Reshaping a nanobody interface against a Dermacoccus DUF6318 protein

The surface this nanobody covers on its target, a DUF6318 family protein from Dermacoccus, is a patch of beta strands with a helix alongside. The strands mix small residues such as alanine, serine and glycine with charged ones. Every structure and outcome described here comes from computation, and none has been checked by experiment.

Target sequence: MAPSDMSRIASGNGSTSTSKGTKSSAVSTSLSAPADRFAIPEAAKAHTHEGAKAFVKFYWQTLNALDRAPQEGVLPRFGASDCESCRLQEKAGKKLVAEGARIESKNARYSNFQVRKDSTPDSVIVTFVQEDDGSTRIEANGARKVLPPVNLAVAARADWNGAEWKLGASGADERP

Starting nanobody: EVQLVESGGGLVQAGGSLRLSCVASGITISGKSMAWYRQPPGNERDWVATIFGGSTDYADSVKGRFTVSRDNAKNTLYLQMNSLEPEDTATYYCWDPFLFIWGQGTLVTVSS

Backbone model:
Amino acid sequence: MAPSDMSRIASGNGSTSTSKGTKSSAVSTSLSAPADRFAIPEAAKAHTHEGAKAFVKFYWQTLNALDRAPQEGVLPRFGASDCESCRLQEKAGKKLVAEGARIESKNARYSNFQVRKDSTPDSVIVTFVQEDDGSTRIEANGARKVLPPVNLAVAARADWNGAEWKLGASGADERP
Amino acid sequence: EVQLVESGGGLVQAGGSLRLSCVASGITISGKSMAWYRQPPGNERDWVATIFGGSTDYADSVKGRFTVSRDNAKNTLYLQMNSLEPEDTATYYCWDPFLFIWGQGTLVTVSS
């Protein structure tokens, strides 16, 4: 697996820069941007386990979309300020933008969303399965490189900041 | 109980080498994502290196000098650190990103 690919780094071997613990208190941005293609779905806005699952699914769908059409500054909207996996994912996305490259996954899918029992109401650890049937990295000059299928067990921590979910950490293991 | 225990830290002169170990118990680390992080004095924890399946990746500041590896028979993750610089001074942590478990850390001090 190529660690520089955003969706494959998406599980990021996450870290928290936990010494600062700062949670974003940002209220949603103005509704003056109705064409926002990365809007948090209504299901992901509830302060519940189901809302946390929906938010995590949204986050991974966003990673896949950003691999396909790289854009800086999107992931930071959904990550806590101390989310190292989020920083690494944004760094990988910035590299795709700078190189004019993108990644098209085949049949990306996310399943088996569970809440881990060590969750709290404000810090929900969601596990799920991330799969695809391979990917193609496409360079700016049109050159193509085929990447192997992905089959990952993912753990993601969604943190509630008083108004919305933010991704706080994530990691992945290869499934057999 | 799952535990990660780092060792191998110490005082070393610039240009020297150290090998850090992270012994895992309660889990088998073969094939898992595992990572090394470091926290310089008074600073945030920074990513150093990751091993994931057969692949490795490194922070730019350590690429070419550090090597992450594992010994499945000993259930141990390693960080070989060569050409050490004073800026490498930090507490080094082993991280299991799926279980969200840190080790206790091992201090590396690189003197000029």

Numbering runs sequentially along each chain and follows no antibody scheme. At the start, the binder's CDR3 lays Pro97, Phe98 and Phe100 against the strands, while Lys32 and Ser33 in CDR1 engage target Asp173. Framework residues Tyr37 and Trp47 touch the target helix at Glu84 and Leu88. Each variant is built on the best design so far, the incumbent, and compared with it.

The first variant changes phenylalanine 98 to leucine and leucine 99 to aspartate, and it comes out ahead in the prediction. Leu98 keeps the backbone hydrogen bond to target Arg116 and the contacts with Ala172 and Asp173, but gives up Ala153, Val154 and Ala155. Its CDR3 neighbor, position 99, loses its own backbone bond to Arg116 and now only grazes it. As the binder shifts, its Glu44 gains a salt bridge to target Arg87, while the Lys32 bridge and the helix contacts of Tyr37 and Trp47 disappear. A smaller residue at 98 may allow better seating, though this variant cannot separate the two substitutions. Both carry forward.

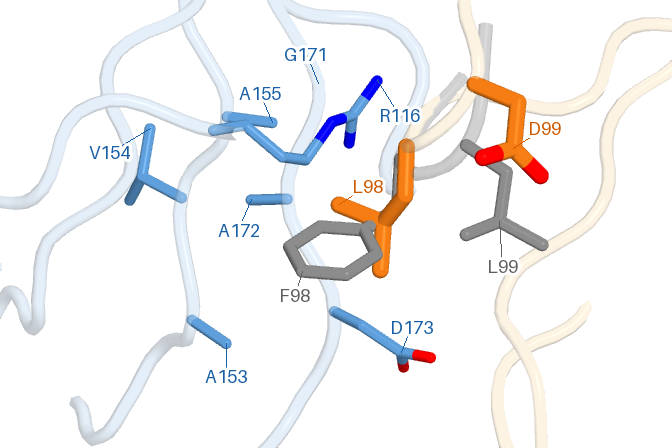
Phenylalanine 98 to leucine and leucine 99 to aspartate near target Arg116, Ala155 and Asp173, with old side chains gray, new ones orange and target residues blue. Only one of the repeated predictions is pictured each time, with dashes for its possible hydrogen bonds; the description keeps to bonds found in a majority of the models.

Aspartate 57 to alanine, in CDR2, is predicted to stabilize the complex. The aspartate only brushes target Gly14, whereas the alanine rests against Met6. The binder shifts, and its Ser33 regains a hydrogen bond to the backbone of target Ala172. A methyl group plausibly suits the nonpolar methionine better than a carboxylate, which is costly to take out of water. Ala57 joins Leu98 and Asp99 in the incumbent.

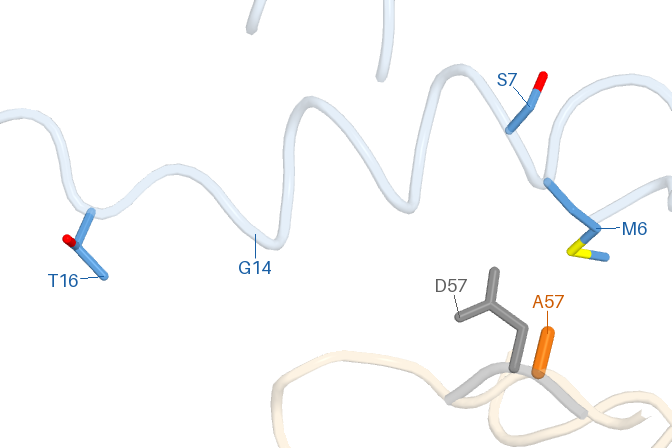
Aspartate 57 to alanine, with target Met6, Ser7, Gly14 and Thr16.

Changing phenylalanine 52 to methionine together with proline 97 to methionine is expected to hurt. In CDR2, Met52 keeps the contact with target Glu174 and adds Asp173, while Met97 touches Gly171 as the proline does. Binder Ser33 trades its backbone hydrogen bond to Asp173 for one through its side chain. That disturbance or the loss of proline's rigidity could be responsible, and neither substitution is kept.

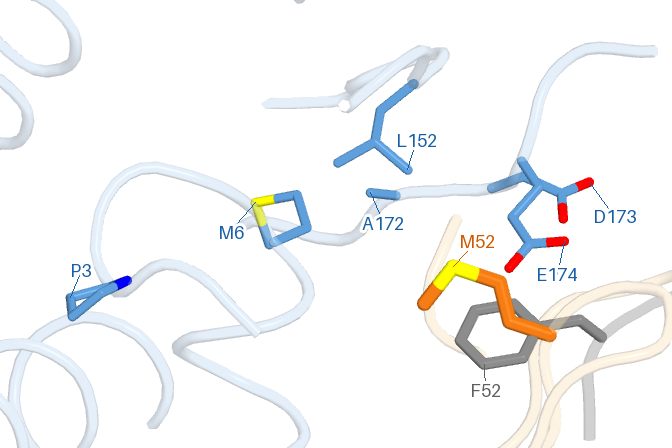
Phenylalanine 52 to methionine beside target Met6, Asp173 and Glu174.

Phenylalanine 100 to methionine is predicted to be severely damaging. The CDR3 ring lies across target Ile125, Ala155, Ala156, Arg157, Ala169 and Ser170. Methionine reaches all of these except Arg157, but the binder moves and loses the bonds from Leu98 to target Arg116 and from Ser33 to target Ala172. A flat, rigid ring probably covers this patch better than a flexible chain can. Phe100 stays.

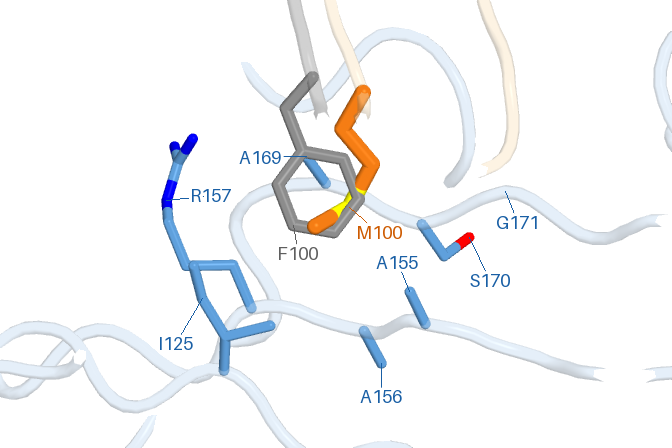
Phenylalanine 100 to methionine among target Ile125, Ala155, Arg157 and Ala169.

A variant with threonine 50 to tryptophan and leucine 98 to histidine comes out far behind in the prediction. Thr50 in CDR2 has no stable partner, and the tryptophan merely skims target Gly12. His98 touches Ala155 and Asp173 in place of Ala172 and loses the bond to Arg116. In the shifted complex, binder Pro97 gains a backbone bond with target Gly171, but binder Arg45 loses its salt bridge to Glu84. Bulk at 50 or a polar ring at 98 might be the cause, and both are dropped.

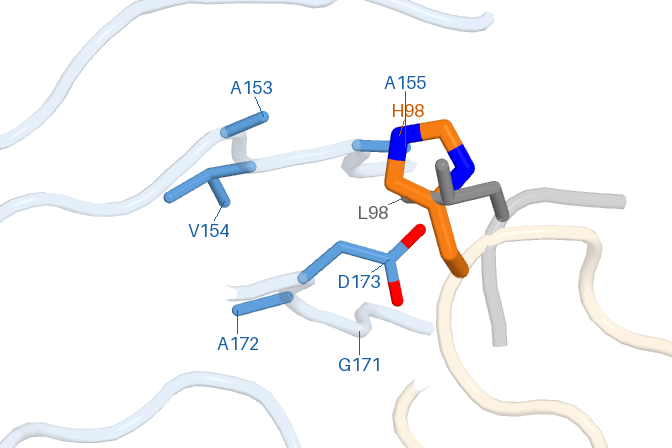
Leucine 98 to histidine near target Ala155, Ala172 and Asp173.

Serine 33 to tyrosine with threonine 50 to tyrosine is predicted to destabilize the complex greatly. In the incumbent, Ser33 bonds through its hydroxyl to the backbone of target Ala172, and through its own backbone to Asp173. The variant cannot be placed reliably on the target, so there are no new contacts to interpret. Crowding by two large rings is only a guess, and the incumbent stands.

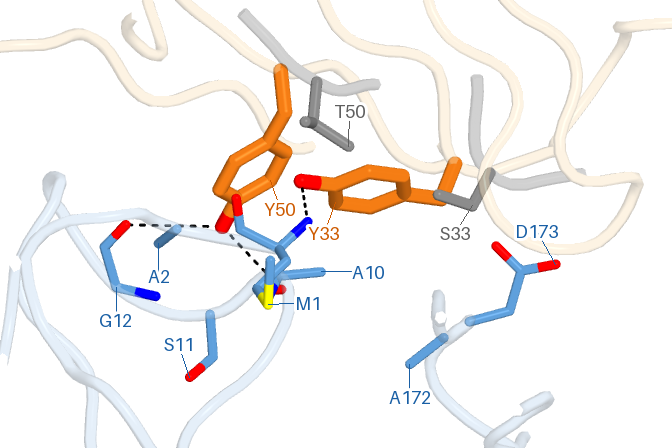
Serine 33 and threonine 50, each changed to tyrosine, with target Gly12, Ala172 and Asp173.

Returning leucine 98 to phenylalanine is expected to hurt badly. The ring recovers its contacts with target Ala153, Val154 and Ala155 and keeps the Arg116 bond, and binder Lys32 again bridges to Asp173. However, the binder shifts and Ser33 no longer nestles against Asp173. Because this isolates position 98, it supports leucine as a contributor to the first gain. The ring may buy its extra contacts at the cost of overall fit, and Leu98 is retained.

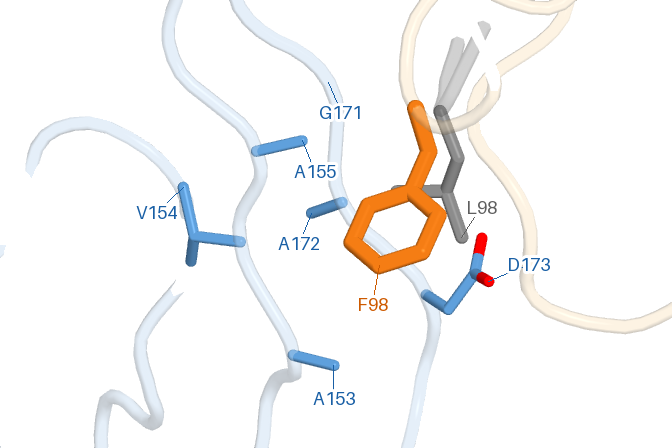
Leucine 98 to phenylalanine beside target Ala153, Val154, Ala155 and Asp173.

With phenylalanine 52 to lysine, the design falls far behind in the prediction. Where the ring simply leans on target Glu174, lysine bonds to that residue's backbone and forms a salt bridge with Asp173. Meanwhile the binder moves, Ser33 exchanges both its hydrogen bonds for a side-chain bond to Asp173, and Arg45 loses its backbone bond to target Arg87. The new charge pair appears to displace a better arrangement, and it is not adopted.

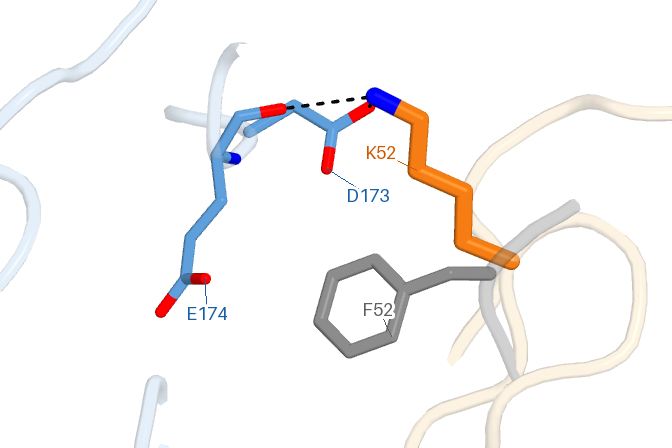
Phenylalanine 52 to lysine near target Asp173 and Glu174, with the old binder overlaid on the new pose.

Serine 33 to arginine is predicted to be highly damaging. Arginine preserves the hydrogen bonds to target Ala172 and Asp173, adds a salt bridge to Asp173 and reaches Met6. The binder shifts, its Trp47 meets target Pro3, and its Trp102 replaces Arg45 against Glu84. These contacts do not explain the loss, although a long side chain may be hard to accommodate here. The serine remains.

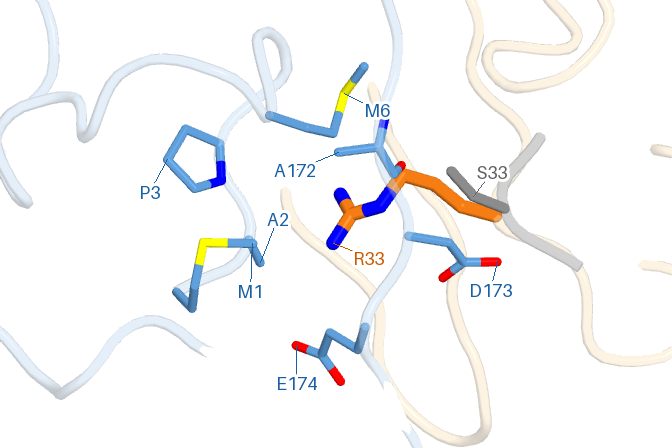
Serine 33 to arginine with target Met6, Ala172 and Asp173.

Phenylalanine 52 to alanine is predicted to be tolerated, coming out about level with the incumbent. Alanine still touches target Glu174, so the ring seems to contribute little. Binder Ser33 loses its bond to target Ala172, which suggests that this bond alone is not decisive. With no clear gain, the incumbent keeps Phe52.

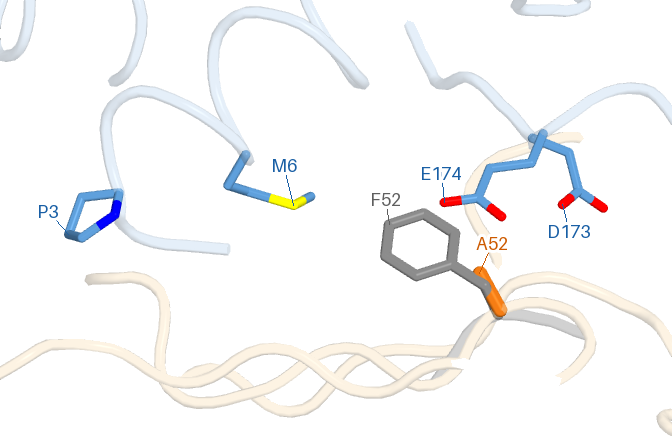
Phenylalanine 52 to alanine near target Met6, Asp173 and Glu174.

Aspartate 99 to glutamate is predicted to destabilize the complex. Both acids make only glancing contact with target Arg116, but with the longer one the binder shifts and the bond from Ser33 to target Ala172 goes. The local contacts offer no clear explanation, and Asp99 stays.

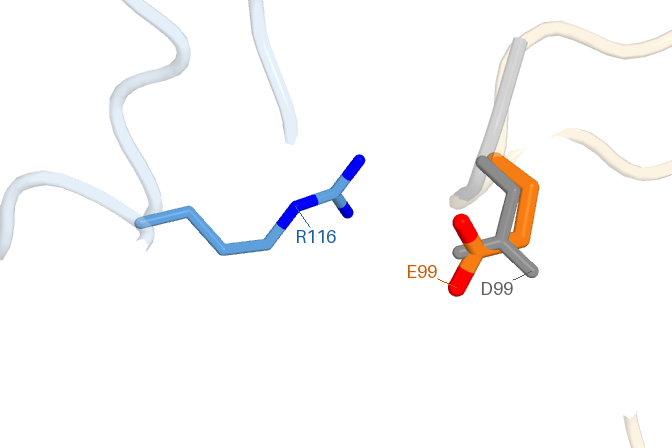
Aspartate 99 to glutamate beside target Arg116.

Changing serine 55 to leucine in CDR2 is expected to hurt a great deal. The serine sits at the fringe of target Glu174, whereas leucine settles against Ile9. The binder moves, again losing the bond from Ser33 to target Ala172. The new hydrophobic contact may draw the loop away from a better position, and the variant is discarded.

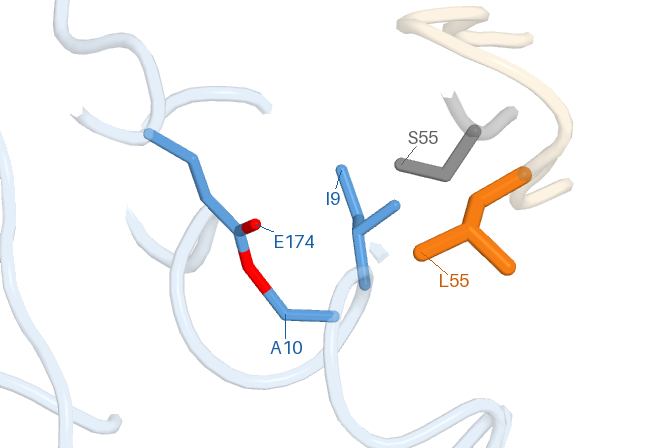
Serine 55 to leucine with target Ile9, Ala10 and Glu174.

Serine 33 to arginine combined with phenylalanine 100 to lysine comes out far behind in the prediction. No dependable binding geometry emerges, so the fate of the serine's bonds and the ring's strand contacts is unknown. A charge would probably suit the alanine-rich patch under position 100 poorly, but Arg33 is already unfavorable alone. Neither is carried forward.

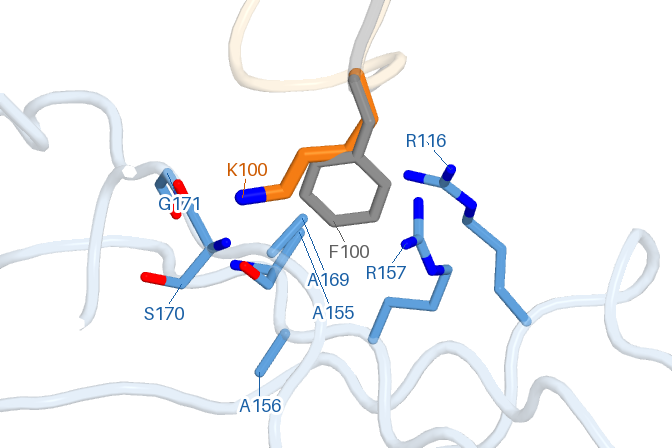
Phenylalanine 100 to lysine near target Ala155, Arg157 and Ala169, with the variant overlaid on the earlier design's pose.

Leucine 98 to serine is predicted to destabilize the complex strongly. Serine holds the backbone bond to target Arg116, but leaves Ala172 to touch Gly171 and hydrogen bond with Asp173. In the shifted binder, Lys32 bridges to Asp173, and Ser33 swaps its usual contacts for a backbone-to-backbone bond with Ala172. A small polar residue apparently cannot replace leucine's nonpolar contact, and the incumbent is unchanged.

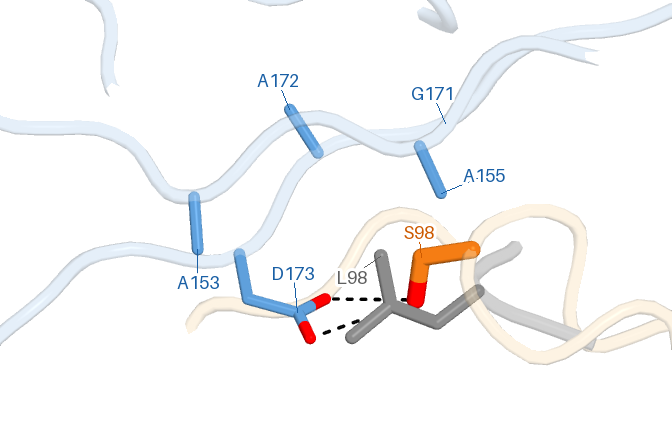
Leucine 98 to serine beside target Gly171, Ala172 and Asp173.

Serine 33 to isoleucine with leucine 98 to arginine is predicted to be very damaging. Ile33 touches target Asp173 but makes neither of the serine's hydrogen bonds. Arg98 spreads over the strands and bonds to the backbone of Ala153, yet it brings its positive charge close to target Arg116 and loses the bond to it. The binder shifts, and Lys32 bridges to Asp173. Repulsion and lost hydrogen bonds could both contribute, and the pair is rejected.

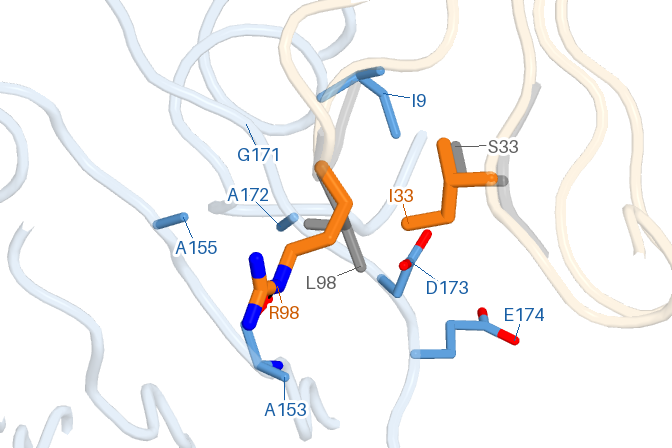
Leucine 98 to arginine and serine 33 to isoleucine near target Ala153, Ala172 and Asp173, with the old binder overlaid on the new pose.

Alanine 57 to serine with phenylalanine 100 to serine is expected to hurt severely. The nanobody adopts a different pose, in which Ser57 leaves target Met6 to bond with Arg87 and Ser100 scarcely reaches Arg157. Losing the ring's broad footprint is a likely cause, though two nonpolar contacts vanish at once. Both substitutions are discarded.

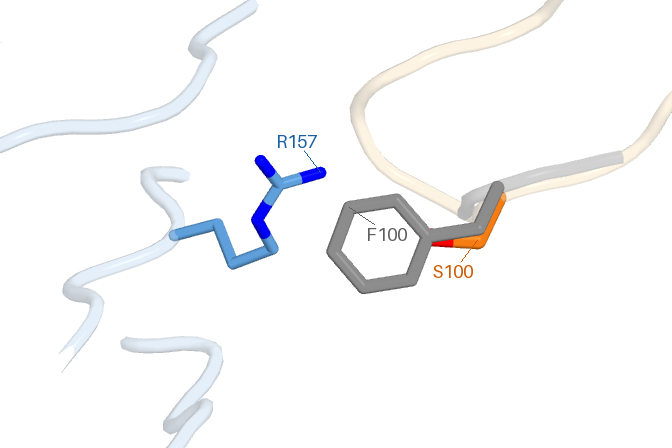
Phenylalanine 100 to serine near target Arg157, with the old binder overlaid on the new pose.

The best design overall carries aspartate 57 to alanine, phenylalanine 98 to leucine and leucine 99 to aspartate. It comes out far ahead of the start in the prediction, with moderate confidence in the modelled interface.

Final nanobody: EVQLVESGGGLVQAGGSLRLSCVASGITISGKSMAWYRQPPGNERDWVATIFGGSTAYADSVKGRFTVSRDNAKNTLYLQMNSLEPEDTATYYCWDPLDFIWGQGTLVTVSS

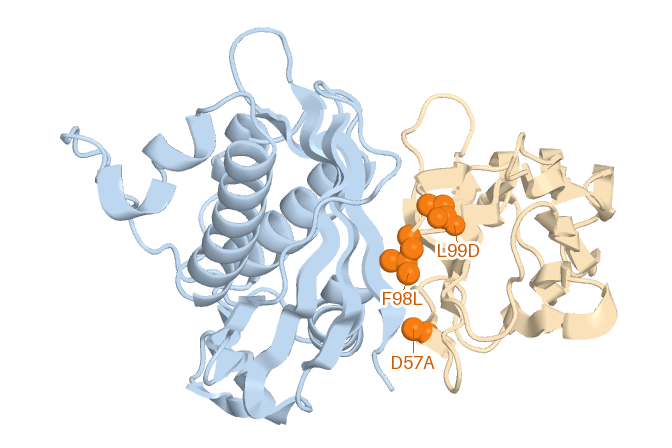
The whole final complex, with the target pale blue, the binder pale orange and the side chains that differ from the start as orange spheres.

For this target, the predictions favor a binder with an aromatic ring at 100 covering the strands around target Ala155 and Ala169, and a medium aliphatic residue at 98 that touches Ala172 while its backbone bonds to Arg116. They also favor a small hydrogen-bonding serine at 33 beside target Ala172 and Asp173, alanine over aspartate at 57 against Met6, and aspartate over glutamate at 99. Position 52 accepts phenylalanine or alanine. In the model, framework Glu44, Arg45 and Asp46 form salt bridges with the helix bearing target Glu84, Arg87 and Lys91, although no variant tests them directly.

The predictions disfavor replacing the ring at 100, enlarging 33 or 55, and putting an aromatic or polar residue at 98. Added positive charges near target Asp173 also fare poorly, even when the salt bridge forms, so a new contact is best judged by what happens to the rest of the interface.